The target is a DUF1027 domain-containing protein from the Terrabacteria group, and its sequence, possibly one domain of the whole, is: MEVITIHNRKYQVLNNYKDAINIEELEEKITEYFDDFDYIVGDIAYGKLRLKGFNSKTNKNFKELNDVDKVNDYIKNNCAYGCRWFMISEIKN

The binder is a nanobody, and we start from this sequence: QLQLVESGGGLVQAGGSMRLSCAASRNISSDLVGWHRQAPGKQRELVAKIFFEVPAYADSVKGRFTISRDNTKNTVYLQMNSLKVEDTAVYYCAAFDLRRRKEYWGQGTQVTVSS

Every structure here, and every change in binding, is computed rather than measured. Residues are numbered sequentially along each chain, without an antibody numbering scheme.

Let's look at the site in the starting model. Much of it lies on the target's strands. The binder's Leu32, in CDR1, rests on target Leu14. In CDR2, Phe51 lies against target Asn15, Trp85 and Met87, Val54 meets target Tyr17, and Phe52 reaches Asn72 on a target helix. In CDR3, Phe96 touches target Leu14 and Tyr39, while Leu98 sits among target Tyr39, Val68 and Met87. The same loop's Arg99 and Arg101 form salt bridges with target Asp69 and Asp38, respectively. We compare each mutant with the working design, meaning the best design so far.

We begin with F96S, and predicted affinity is far lower. The phenylalanine ring lies across target Leu14 and Tyr39, whereas with serine the binder cannot be placed reliably at all. A small hydroxyl side chain probably fails to replace that nonpolar surface, or to support the shape of CDR3.

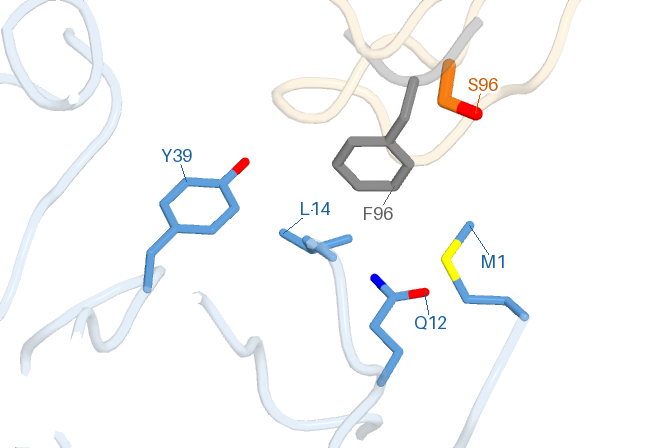
F96S, with the old side chain in gray, the new one in orange, and target Met1, Gln12, Leu14 and Tyr39 in blue. These views use one predicted model apiece and draw its polar contacts as dashes; the text counts only contacts that most of the models share.

Pairing F52R with R101F also gives much lower predicted affinity. Before the change, binder Phe52 touches target Asn72, and binder Arg101 pairs with target Asp38 while hydrogen bonding to Ser89 and the Glu90 backbone. The mutant has no dependable bound structure. A phenylalanine side chain cannot make those polar bonds, but we cannot divide the blame between the substitutions.

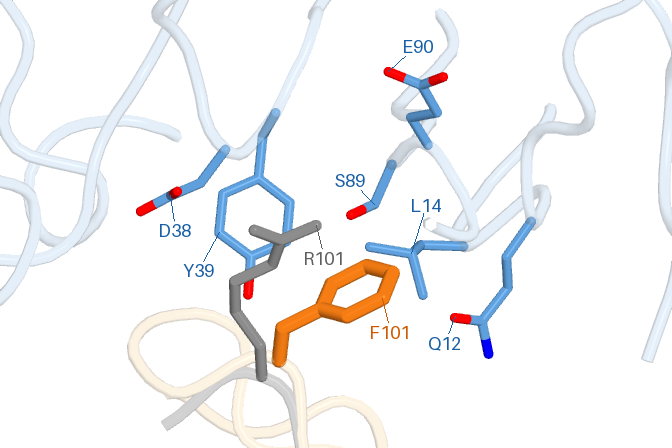
R101F laid onto the earlier design's pose, near target Asp38, Tyr39, Ser89 and Glu90.

With S30N and R100Y together, predicted affinity is far higher. Neither original residue has a lasting contact with the target. The new Asn30, in CDR1, only grazes target Asp69, but Tyr100, in CDR3, lies against Lys57 and Thr58 of a target loop. Next door, binder Arg99 trades its hydrogen bond to target Ser56 for a backbone-to-backbone bond with Lys57. Binder Lys49 gains a hydrogen bond to the target's Leu14 backbone, although Arg101 loses its salt bridge. A ring settling against the loop is a plausible explanation, but this mutant alone cannot separate the two substitutions. We carry both forward in the working design.

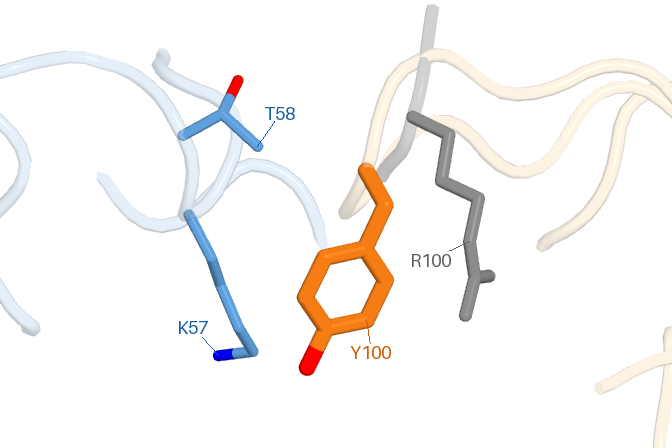
R100Y beside target Lys57 and Thr58.

Now take Y100P, for which predicted affinity falls sharply. The ring that meets target Lys57 and Thr58 is gone, and the model no longer settles on a binding arrangement. Proline also restricts the backbone and removes its amide hydrogen, so it may distort CDR3 as well.

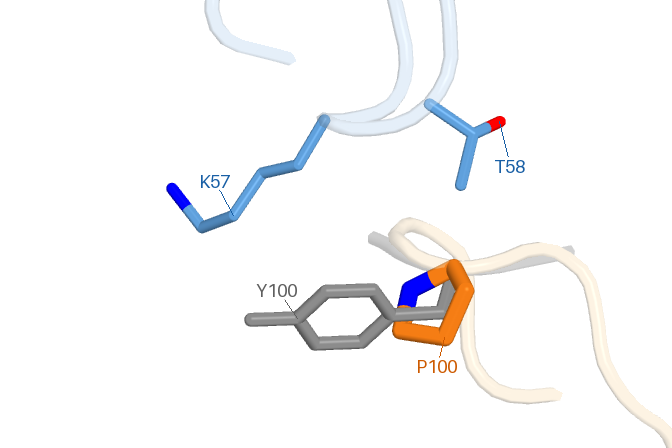
Y100P laid onto the earlier design's pose, with target Lys57 and Thr58.

One position back, R99I makes predicted affinity much lower. Arginine forms a salt bridge with Asp69 on the target helix, and its backbone bonds to that of target Lys57. Isoleucine instead leans on target Ser56, with backbone hydrogen bonds to Ser56 and Thr58, and binder Tyr100 loses touch with Lys57. The new bonds apparently cannot make up for the missing charge pair and the altered fit along the loop.

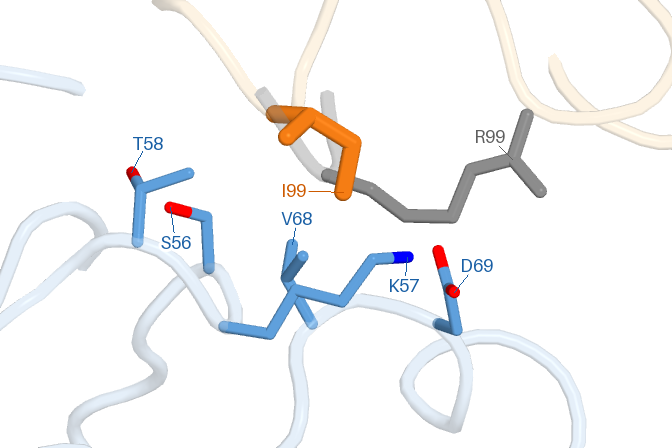
R99I among target Ser56, Lys57, Thr58, Val68 and Asp69.

The Y100Q mutant has lower predicted affinity. Glutamine finds no stable partner where tyrosine covers target Lys57 and Thr58, and the backbone of binder Arg99 switches from Lys57 back to Ser56. Binder Arg101 regains its salt bridge, without rescuing the design. Since Asn30 is still present, this comparison shows that the tyrosine contributes in its own right.

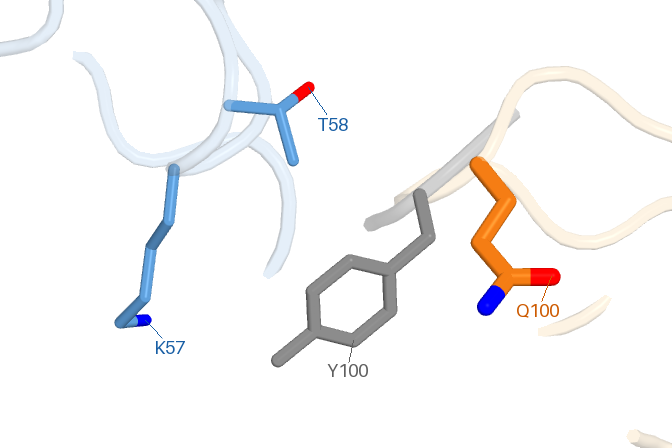
Y100Q next to target Lys57 and Thr58.

When we make R101W, predicted affinity drops a long way. In the working design, this arginine touches target Asp38 and Ser56 and hydrogen bonds to Tyr39, Ser89 and the Glu90 backbone. Tryptophan yields no trustworthy placement of the binder. Its rigid ring is probably a poor substitute for a flexible side chain that donates hydrogen bonds in several directions.

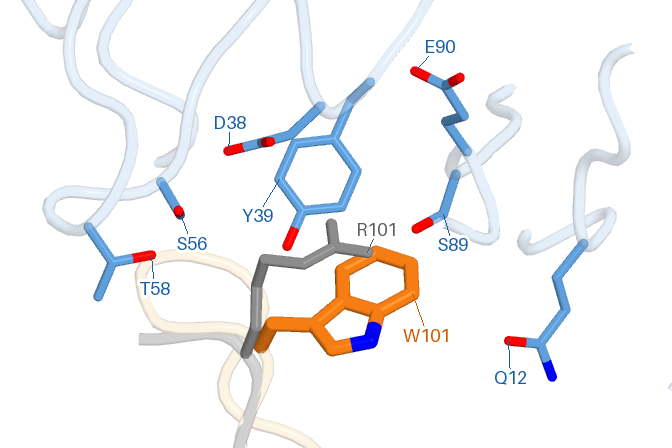
R101W laid onto the earlier design's pose, with target Asp38, Tyr39, Ser56, Ser89 and Glu90.

Over in CDR2, V54Y gives higher predicted affinity. Valine touches target Asn15 and Tyr17; tyrosine keeps Tyr17 and reaches Trp85 in place of Asn15. An aromatic ring likely suits these aromatic strand residues better than a short branched side chain does. Binder Arg101 loses its hydrogen bond to target Tyr39, but the balance is favorable, and Tyr54 joins the working design.

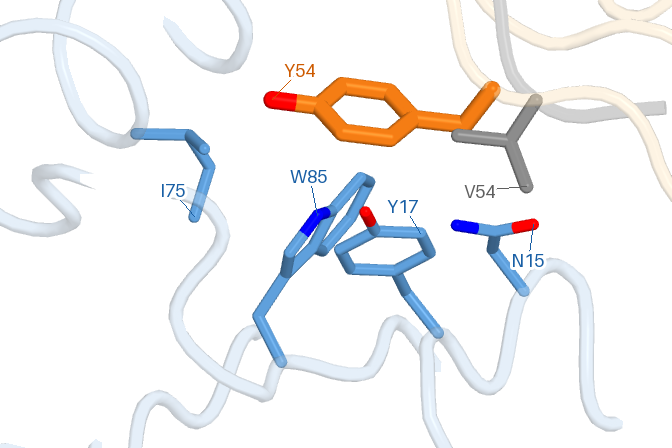
V54Y with target Asn15, Tyr17, Ile75 and Trp85.

For R101H, predicted affinity is far lower. Histidine keeps the hydrogen bond to target Ser89 and rests against Tyr39, but it gives up the contact with Ser56, the bond to the Glu90 backbone, and the Asp38 salt bridge that arginine makes in the current working design. Being shorter and mostly neutral, it seems unable to span this polar patch. That fits the results with phenylalanine and tryptophan, which also lack arginine's charged, flexible tip.

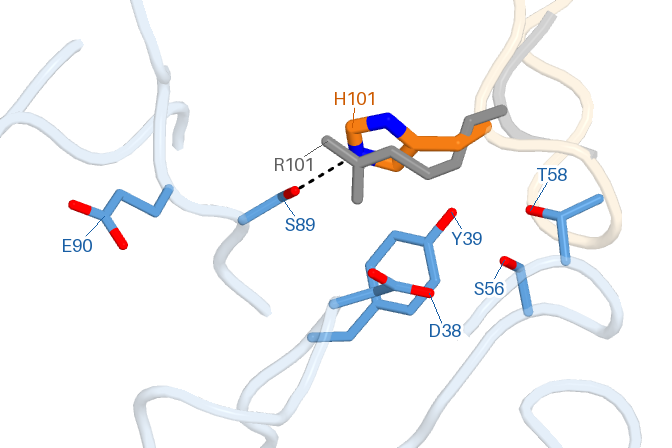
R101H near target Asp38, Tyr39, Ser56, Ser89 and Glu90.

F52Q brings a large fall in predicted affinity. Phenylalanine lies against Val71 and Asn72 on the target helix, and glutamine retains only Asn72. The neighboring binder residue, Phe51, also loses target Asn15 and Met87. This suggests that the ring both covers a nonpolar spot on the helix and helps seat CDR2.

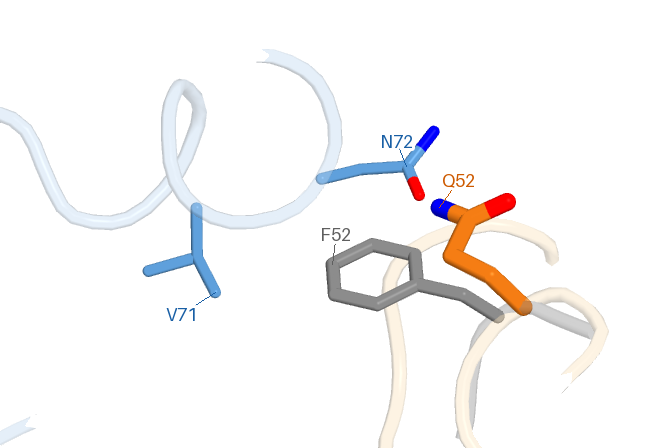
F52Q beside target Val71 and Asn72.

Combine Y54V with Y100D, and predicted affinity is much lower. Valine holds on to target Tyr17 but not Trp85. Aspartate loses the tyrosine's contact with target Lys57 and forms no lasting replacement, even though its charge complements the lysine. Binder Lys49 and Arg99 also lose their hydrogen bonds to the target backbone. Both substitutions probably cost something, given what we have seen at each position.

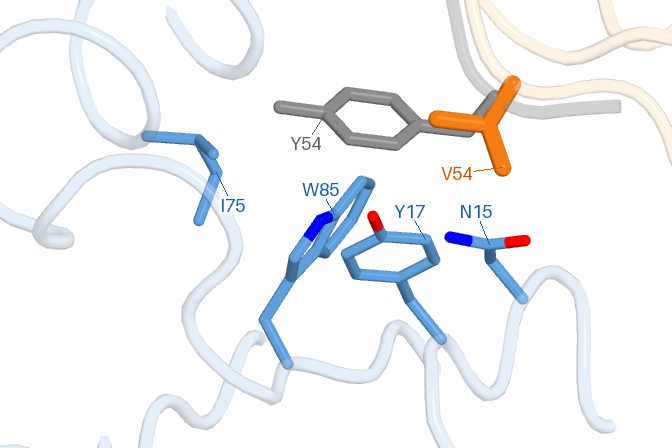
Y54V with target Asn15, Tyr17, Ile75 and Trp85.

Y100W leaves predicted affinity about the same. In the working design, tyrosine now rests on target Lys57 alone, while tryptophan covers both Lys57 and Thr58. The loop seems content with either broad aromatic face, and the extra bulk brings no clear benefit. We keep Tyr100.

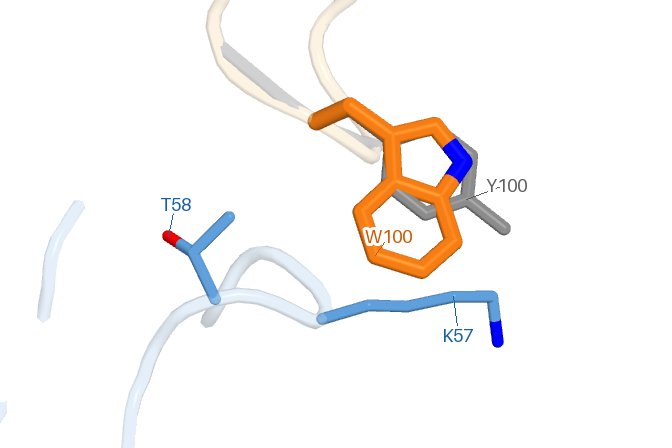
Y100W alongside target Lys57 and Thr58.

With Y54I, predicted affinity goes down. Isoleucine touches target Tyr17 and Trp85, as tyrosine does, and adds Asn15, while binder Phe51 loses target Trp85 and picks up Leu14. The contacts alone do not explain the loss. A flat ring may simply fit this aromatic surface better than a branched side chain, whether isoleucine or valine.

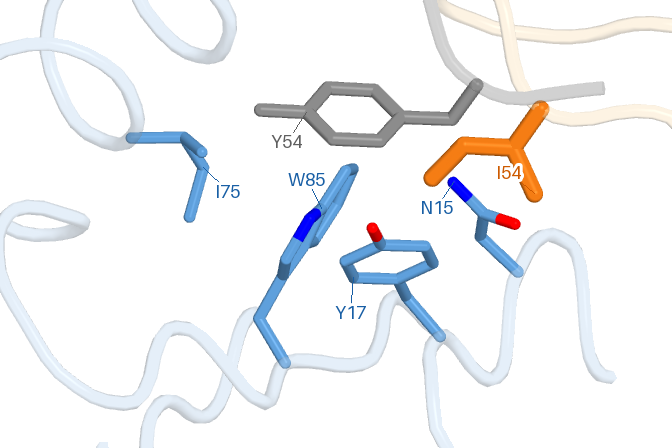
Y54I among target Asn15, Tyr17, Ile75 and Trp85.

Back in CDR3, the L98H mutant has far lower predicted affinity. Histidine preserves the backbone hydrogen bond to target Tyr39 and still touches Tyr39 and Val68, but it loses Met87. Further along the binder, Arg99 and Tyr100 both let go of target Lys57. A polar ring is probably ill suited to this hydrophobic spot, and the disturbance appears to spread along CDR3.

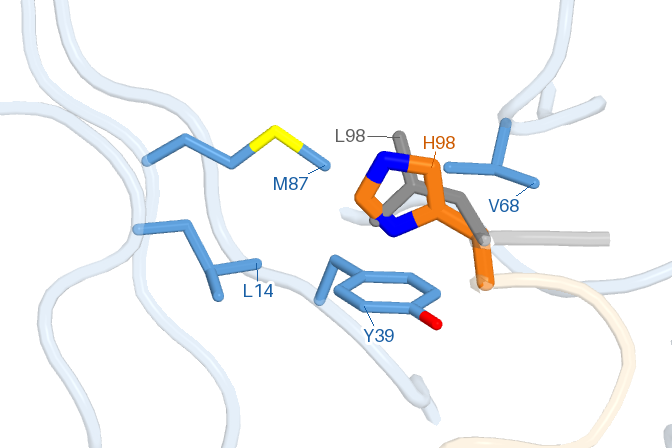
L98H with target Leu14, Tyr39, Val68 and Met87.

Predicted affinity for F52N together with F96S is much lower. Asparagine only brushes target Asn72, where phenylalanine covers Val71 and Asn72. Binder Phe96 has just a glancing contact with target Tyr39 in the working design, and serine has none that persists. The result agrees with the earlier polar substitutions at both positions, although it does not tell us the share of each.

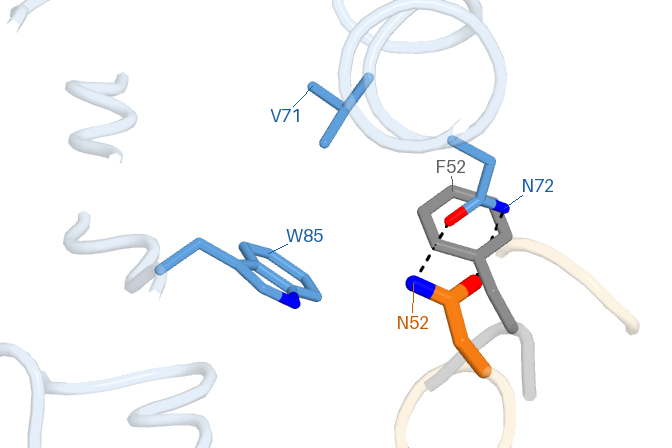
F52N near target Val71, Asn72 and Trp85.

With F51L, predicted affinity is higher. Phenylalanine presses against target Asn15, Trp85 and Met87, whereas leucine makes only light contact with those residues and Leu14. These contacts do not account for the gain, though a smaller side chain might let its CDR2 neighbors settle more comfortably. Leu51 goes into the working design.

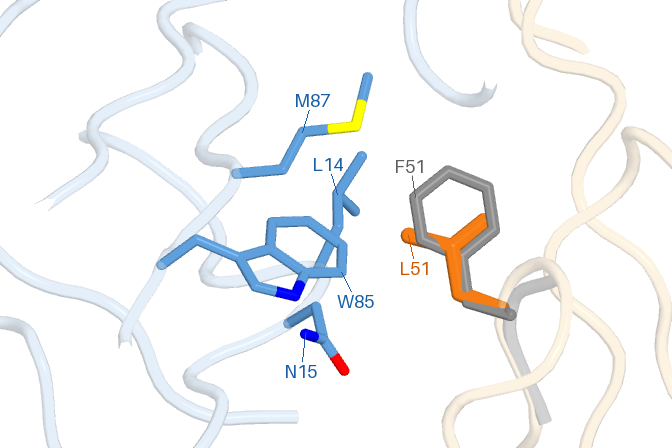
F51L with target Leu14, Asn15, Trp85 and Met87.

That gives us the best design of the series, which carries S30N, F51L, V54Y and R100Y. Its predicted affinity is far higher than that of the start, and its interface is modelled with confidence.

Here is its sequence: QLQLVESGGGLVQAGGSMRLSCAASRNISNDLVGWHRQAPGKQRELVAKILFEYPAYADSVKGRFTISRDNTKNTVYLQMNSLKVEDTAVYYCAAFDLRYRKEYWGQGTQVTVSS

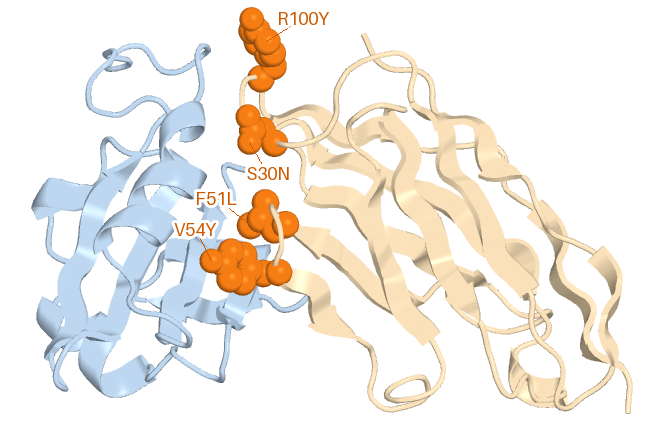
The whole final complex, with the target in pale blue, the binder in pale orange, and side chains that differ from the start as orange spheres.

So what does this target want from a binder? In CDR2, the predictions favor phenylalanine at position 52, against target Val71, Asn72 and Trp85, and tyrosine at 54, against target Tyr17, Ile75 and Trp85. Beside them, position 51 does better with leucine than with phenylalanine. Binder Leu32 and Lys49 both engage target Leu14, but neither is varied here, and Asn30 is never tested alone.

In CDR3, the predictions favor keeping Phe96, even though its direct contact fades, and a hydrophobic leucine at 98 among target Tyr39, Val68 and Met87. They favor arginine at 99, lying against target Asp69 with its backbone bonded to Lys57, and tyrosine or tryptophan at 100 against target Lys57 and Thr58. At 101 they favor arginine, whose hydrogen bonds to target Ser89 and the Glu90 backbone persist across the working designs while its salt bridge comes and goes. What they advise against is a polar side chain at 52, 96 or 98, a branched aliphatic one at 54 or 99, proline or a nonaromatic polar residue at 100, and a ring in place of Arg101.